Engineer: The target is the Mesorhizobium ribosomal protein S18 acetylase RimI: MFVRTASERDLPEASRLIGESLHAAYDAIYGADMVDGIARALYSRAALKTAIGRPLSEFLVADDGVAIAGVAFAAAPDDNDRVVDVLGLYVLPALQGRGIGGMLLQELEESFFETERIRLEVDARNLRALGFLEGEGYERKGERREEVLQATLVTLDKSLV

The starting design is a 67-residue minibinder: MVFNWEEARRIARMSEDEMEAYVEERAPDPEERRELLRALRQFVAVWRRAFGRSRRGFRRRRRRRRR

Predicted complex (target, then binder):
Amino acid sequence: MFVRTASERDLPEASRLIGESLHAAYDAIYGADMVDGIARALYSRAALKTAIGRPLSEFLVADDGVAIAGVAFAAAPDDNDRVVDVLGLYVLPALQGRGIGGMLLQELEESFFETERIRLEVDARNLRALGFLEGEGYERKGERREEVLQATLVTLDKSLV
Amino acid sequence: MVFNWEEARRIARMSEDEMEAYVEERAPDPEERRELLRALRQFVAVWRRAFGRSRRGFRRRRRRRRR
Repeated sequence: MFVRTASERDLPEASRLIGESLHAAYDAIYGADMVDGIARALYSRAALKTAIGRPLSEFLVADDGVAIAGVAFAAAPDDNDRVVDVLGLYVLPALQGRGIGGMLLQELEESFFETERIRLEVDARNLRALGFLEGEGYERKGERREEVLQATLVTLDKSLV
Repeated sequence: MVFNWEEARRIARMSEDEMEAYVEERAPDPEERRELLRALRQFVAVWRRAFGRSRRGFRRRRRRRRR
């Protein structure tokens, strides 16, 4: 298994993988209808095609030689290229717990020149994701209320310098 | 599991005209535009059903502010 940059050929499989991962993680929290809406609106093949072309970004897949097992993507905010935001990190539910998420995240951490910090937000109720990120050396930095999904989001970050 | 919370928030607040502009910028193929627009409408509809039940005042204020 190795991590590589995604191409447009990967997008149908990536979209399906992301949808499955979101449903496994969030159906119990947001309801299946809401999760399905999120997956289609943000992570359809068409939506992902825009993400692949984004400047100052990386879009990665974990490739086992047959299929993709995980997807990650991150981008620098428009107004601060010393920080990178992880905008997606997904592993097929059946393949979780095998270090694939760590491989993807480590490759993202190494992909950005001059980046000093990498950060992300996770719903406070997603205990598996929080435990994983802390095991990867991320530290909780704060919380905020997200009103659209009525979620408490935990901000985590890690210094890359 | 990490997703783009800011984009979800932006889409949930879109008007119909904003959704149409959004998909026109992002999907060059007419079929892809139609599929994406359907997805945006579905998300907004689900959000409004859940949010409207918990935010009655918000719904009323939006109606009052229409032109």

Where do they meet?

Analyst: The binder's N-terminal loop lies against target Tyr26, Tyr43 and the strand from Val86 to Tyr90. Its first helix reaches target Leu42, Val148 and Leu149, and its third follows the target helix around Ile38. Every structure here is computed, and each outcome comes from comparing predicted interfaces, not from measurement.

Engineer: Imagine binder Phe3 to Ile with Phe43 to Leu. How would affinity compare?

Analyst: Predicted affinity is comparable, so the start remains the parent, the design to beat. In the loop, Ile3 keeps target Tyr26 and gains Leu22, but loses Ile38, Tyr43 and Leu149. In the third helix, Leu43 meets target Gly37, Ile38 and Ala41, as phenylalanine does.

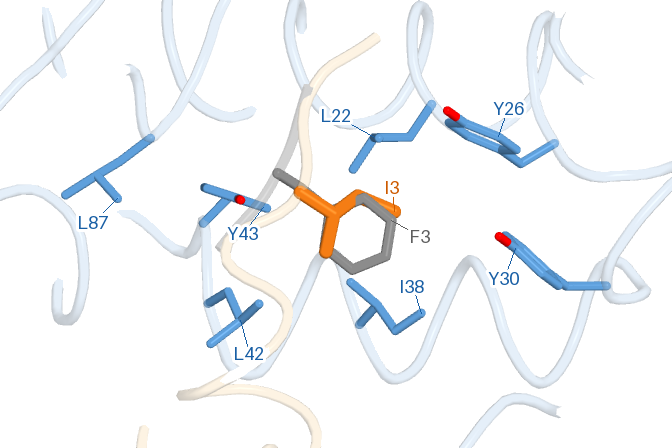
Phe3 to Ile, old side chain gray and new orange, with target residues including Leu22, Tyr26 and Ile38 in blue. Here and below, any dashes link polar atoms that lie close in one sampled model; some don't hold up in repeat predictions, and the text doesn't count them.

Engineer: Does Glu7 to Trp with Arg49 to Asn retain, exceed or fall short of the parent's binding?

Analyst: It falls short in the prediction and is dropped. In the parent, first-helix Glu7 rests on target Leu42, and third-helix Arg49 grazes target Asp33. The variant cannot be placed reliably, so contacts cannot explain the loss.

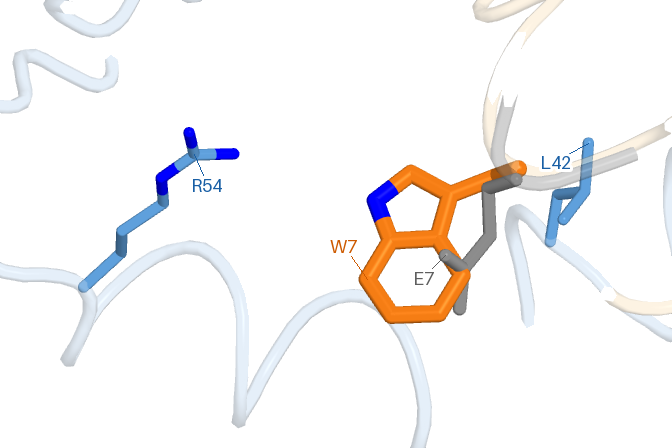
Glu7 to Trp, with target Leu42 and Arg54.

Engineer: Does Leu36 to Glu with Val46 to Ile bind more tightly?

Analyst: No, about as tightly in the model, so the parent stays. Both sit in the third helix. Leu36 skims target Ala41 and Ser44, whereas Glu36 hydrogen-bonds to Ser44 and meets Ala46. Ile46, like valine, lies against target Asp33 and Met34. The new bond may only repay the cost of shedding water.

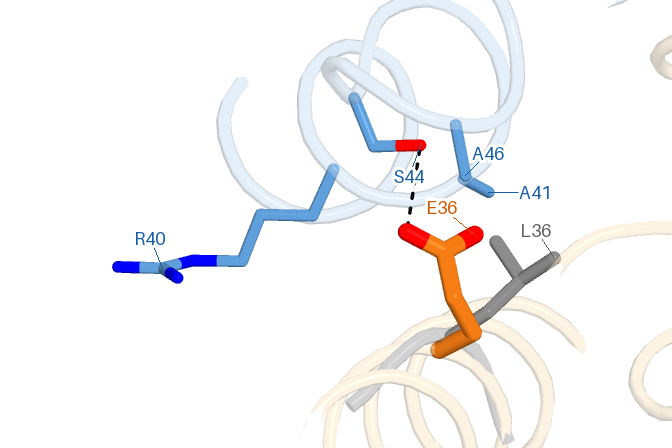
Leu36 to Glu, with target Ala41, Ser44 and Ala46.

Engineer: Suppose the only mutation is Phe3 to Ile. How does affinity compare?

Analyst: Predicted affinity is higher, and this becomes the parent. Ile3 keeps target Tyr26 and Ile38, trading Tyr43 and Leu149 for Leu22. A compact, branched side chain seems to suit this hydrophobic pocket. The first round's variant differs only by Leu43, which apparently cancels the gain.

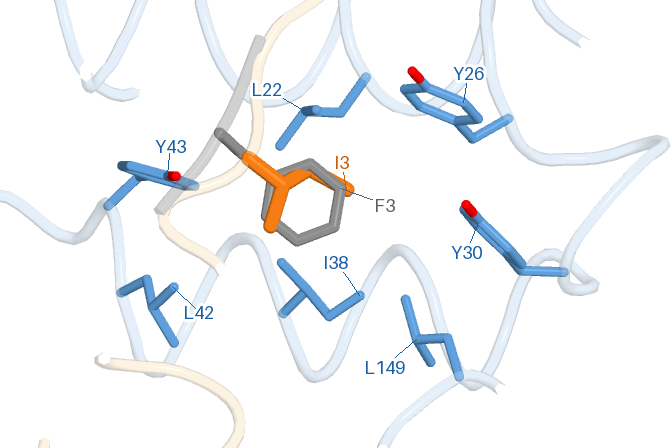
Phe3 to Ile, with target Leu22, Tyr26, Ile38 and Tyr43.

Engineer: Where does Leu36 to Asp with Phe43 to Glu stand against the parent?

Analyst: Its predicted binding falls far short, and it is discarded. The parent's Leu36 makes only glancing contact, but its Phe43 covers target Met34, Gly37, Ile38 and Ala41. The variant has no dependable placement. Charge on that nonpolar patch is a plausible cause, though Asp36 may contribute.

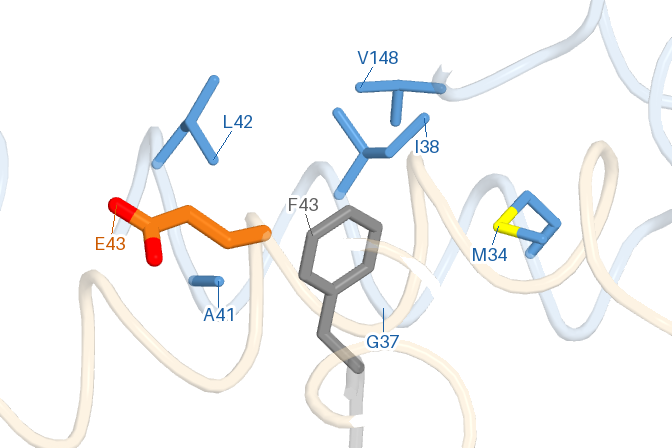
Phe43 to Glu, laid onto the earlier design's pose, with target Met34, Gly37, Ile38 and Ala41.

Engineer: Does Val2 to Ser with Trp5 to Met tighten binding?

Analyst: No, modelled binding is about as tight, and neither is kept. Ser2 loses valine's packing against target Leu87 and Gly88 but preserves the backbone hydrogen bond to Tyr90. In the first helix, Met5 keeps target Glu146, Leu149 and Leu153 but loses Tyr30, which binder Ile3 picks up, perhaps compensating.

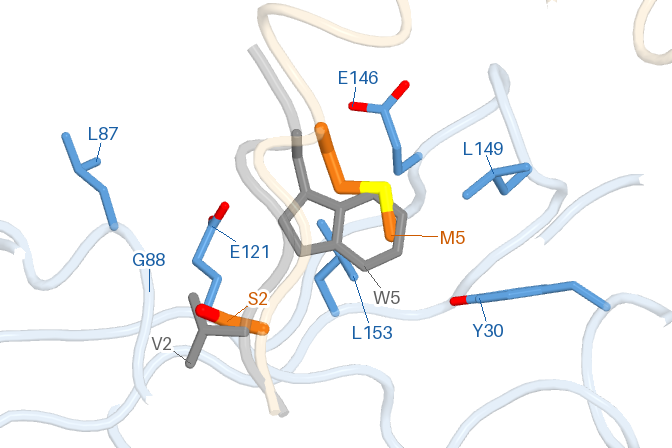
Val2 to Ser and Trp5 to Met, with target Tyr30, Leu87, Gly88 and Leu149.

Engineer: Picture Arg13 to Leu with Phe43 to His. What happens to affinity?

Analyst: It is predicted to be lower, so the parent stands. First-helix Leu13 swaps arginine's salt bridge to target Glu147 for packing against Val148. His43, smaller and more polar than phenylalanine, loses target Met34. Either mutation could be responsible.

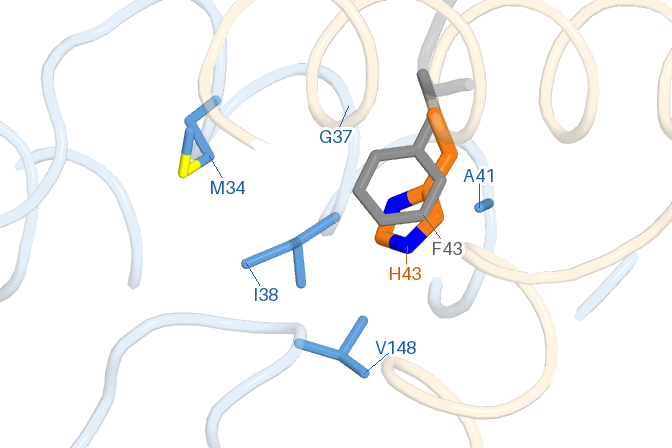
Phe43 to His, with target Met34, Gly37, Ile38 and Ala41.

Engineer: Does Ile3 to Leu with Leu40 to Val match, exceed or trail the parent?

Analyst: It trails in predicted binding and is set aside. Leu3 keeps target Leu22 but exchanges Tyr26 and Ile38 for Tyr43. In the third helix, the shorter Val40 scarcely reaches target Ala41, where leucine packs. Both remain hydrophobic, so shape and reach probably matter.

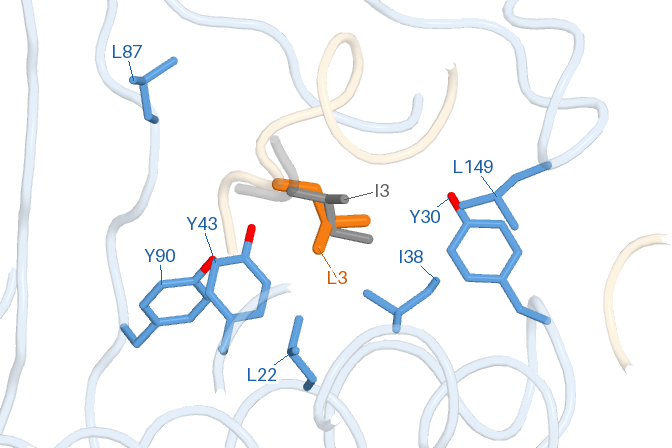
Ile3 to Leu, with target Leu22, Ile38 and Tyr43.

Engineer: Does Asn4 to Asp with Ala39 to Asp bind more tightly?

Analyst: Yes, more tightly by prediction, and both carry forward. In the loop, Asp4 keeps the backbone hydrogen bond to target Tyr43. Third-helix Asp39 still lies against target Arg40 and adds a salt bridge to it. That charge pairing is a likely explanation, but the round does not separate the mutations.

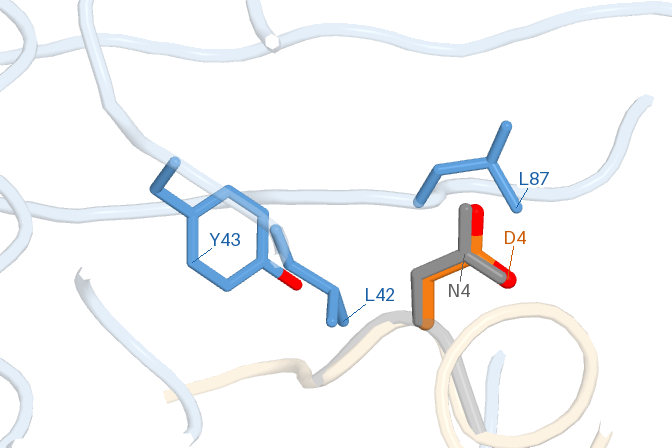
Asn4 to Asp, with target Leu42, Tyr43 and Leu87.

Engineer: Imagine Trp5 to Tyr with Ala8 to Phe. How would affinity compare?

Analyst: Computed affinity is lower, so neither is adopted. Tyr5 hydrogen-bonds to target Tyr30 and trades Glu146 for Glu121. First-helix Ala8 only brushes target Leu42 and Val148, while Phe8 presses against target Ile38, Glu146, Val148 and Leu149. Binder Arg9 loses Val148, so the added bulk may disturb neighbouring packing.

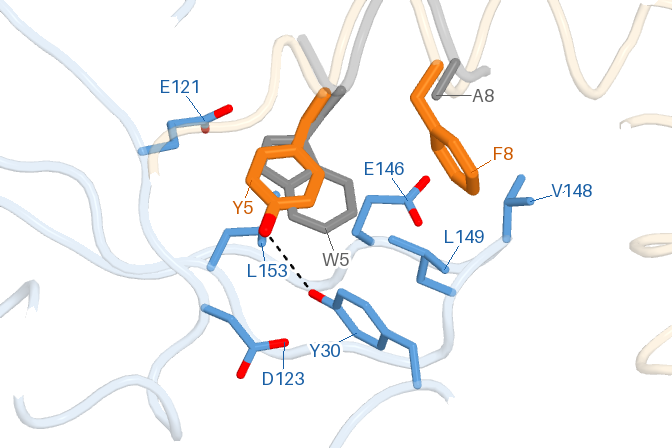
Trp5 to Tyr and Ala8 to Phe, with target Tyr30, Glu121, Val148 and Leu149.

Engineer: Does Asp4 to Glu with Glu32 to Trp retain, exceed or fall short of the parent's binding?

Analyst: It is predicted to retain it, leaving the parent unchanged. Glu4 keeps the backbone bond to target Tyr43 and adds contact with Leu87. Third-helix Trp32 gives up salt bridges to target Arg45 and Lys49 for packing against Ala46, Lys49 and Thr50 and a hydrogen bond to Ala46's backbone, possibly an even trade.

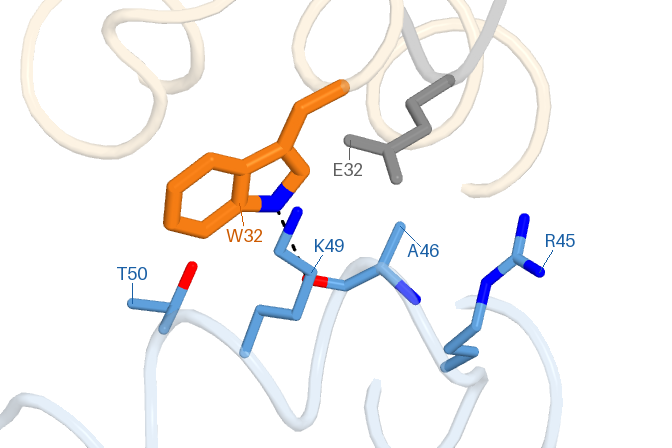
Glu32 to Trp, with target Arg45, Ala46, Lys49 and Thr50.

Engineer: Is binding tighter with Ala8 to Phe and Glu32 to Met?

Analyst: No, it is predicted to be far weaker, and the pair is dropped. Phe8 again wedges against target Ile38, Glu146, Val148 and Leu149. Met32 touches target Ala46 and Lys49 but forfeits the salt bridges. Crowding and lost charge pairing may add up.

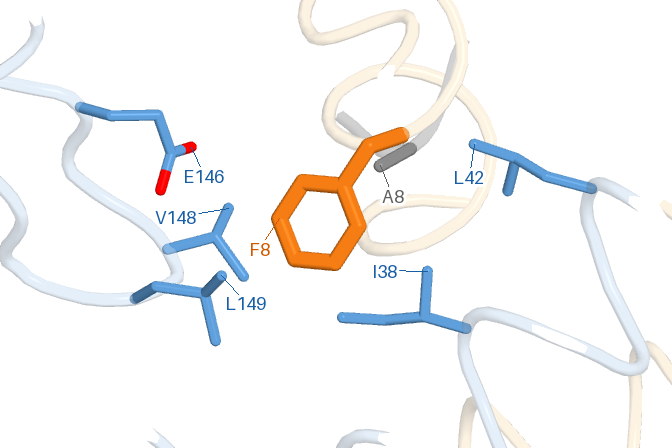
Ala8 to Phe, with target Ile38, Glu146, Val148 and Leu149.

Engineer: How would affinity compare with Ile3 to Met and Ala8 to Phe?

Analyst: Expected affinity is much lower, so the parent stays. Met3 keeps target Ile38 but loses Leu22 and Tyr26, and Phe8 makes the same contacts as before. Every Phe8 variant loses despite its added contacts, which suggests the ring is too bulky, though it never appears alone.

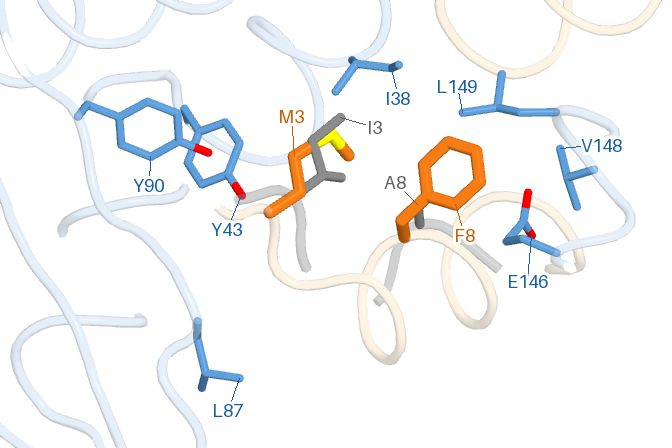
Ile3 to Met and Ala8 to Phe, with target Ile38, Val148 and Leu149.

Engineer: Does Trp5 to Tyr with Phe51 to Leu match, exceed or trail the parent?

Analyst: It exceeds the parent's predicted binding and replaces it. Tyr5 keeps target Tyr30, Leu149 and Leu153, swaps Glu146 for Glu121, and adds a hydrogen bond to Tyr30. Third-helix Leu51 moves from target Met34, Leu149 and Gln150 to Val148. A ring with a hydroxyl may suit the partly polar site around position 5, but the credit belongs to the pair.

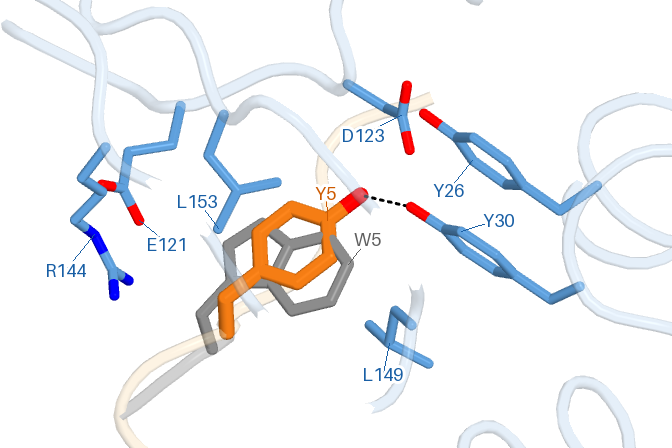
Trp5 to Tyr, with target Tyr30, Glu121, Leu149 and Leu153.

Engineer: Does Glu7 to Ile bind more tightly?

Analyst: No, less tightly in the model, so Glu7 stays. Both side chains rest on target Leu42, so that contact does not explain it. Elsewhere, binder Val2 loses target Val86 and Leu120 while first-helix contacts rearrange, suggesting a shifted fit.

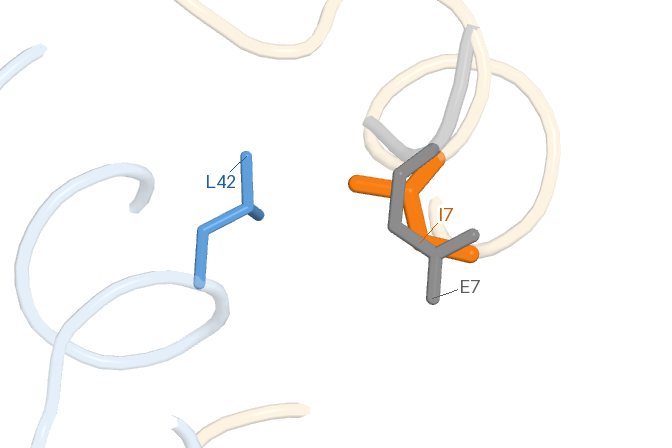
Glu7 to Ile, with target Leu42.

Engineer: Imagine only Phe43 to Val. How would affinity compare?

Analyst: Predicted affinity is far lower, so Phe43 stays. Val43 touches target Gly37 and Ala41 but no longer Ile38. Glycine and alanine leave a shallow hollow on a helix, which a broad ring probably fills better than valine.

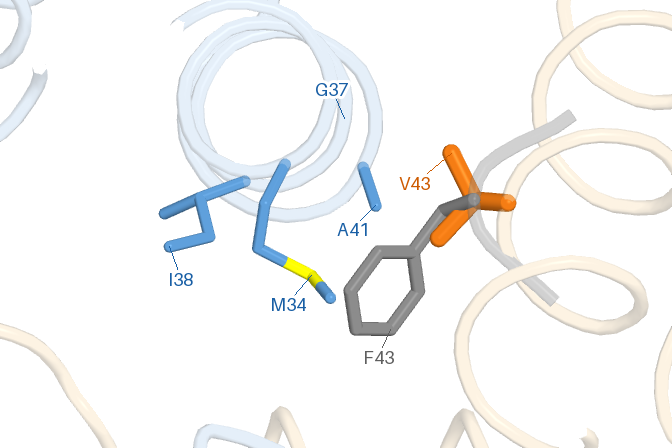
Phe43 to Val, with target Met34, Gly37, Ile38 and Ala41.

Engineer: Which design is best overall?

Analyst: The one carrying Phe3 to Ile, Asn4 to Asp, Trp5 to Tyr, Ala39 to Asp and Phe51 to Leu. Its interface is confidently modelled, and its predicted binding is far better than the start's.

Its sequence is: MVIDYEEARRIARMSEDEMEAYVEERAPDPEERRELLRDLRQFVAVWRRALGRSRRGFRRRRRRRRR

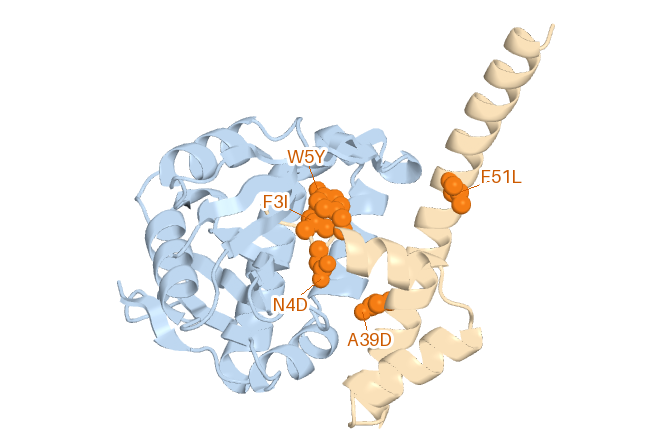
The whole final complex, target pale blue and binder pale orange, with side chains that differ from the start as orange spheres.

Engineer: What does this target want from a binder?

Analyst: The predictions favor an N-terminal loop whose backbone hydrogen-bonds to target Tyr26, Tyr43 and Tyr90, with isoleucine at binder position 3 against target Leu22, Tyr26 and Ile38. They favor phenylalanine at binder position 43, over target Gly37, Ile38 and Ala41. Single mutations support both side chains, as well as keeping binder Glu7.

Other preferences rest on pairs: binder Tyr5, bonded to target Tyr30, together with binder Leu51; and binder Asp39, facing target Arg40, together with binder Asp4. Binder Glu32 complements target Arg45 and Lys49, although tryptophan appears tolerated there.

In the binder, the predictions argue against smaller or polar residues at 43, isoleucine at 7 and, less directly, leucine or methionine at 3 and a bulky ring at 8.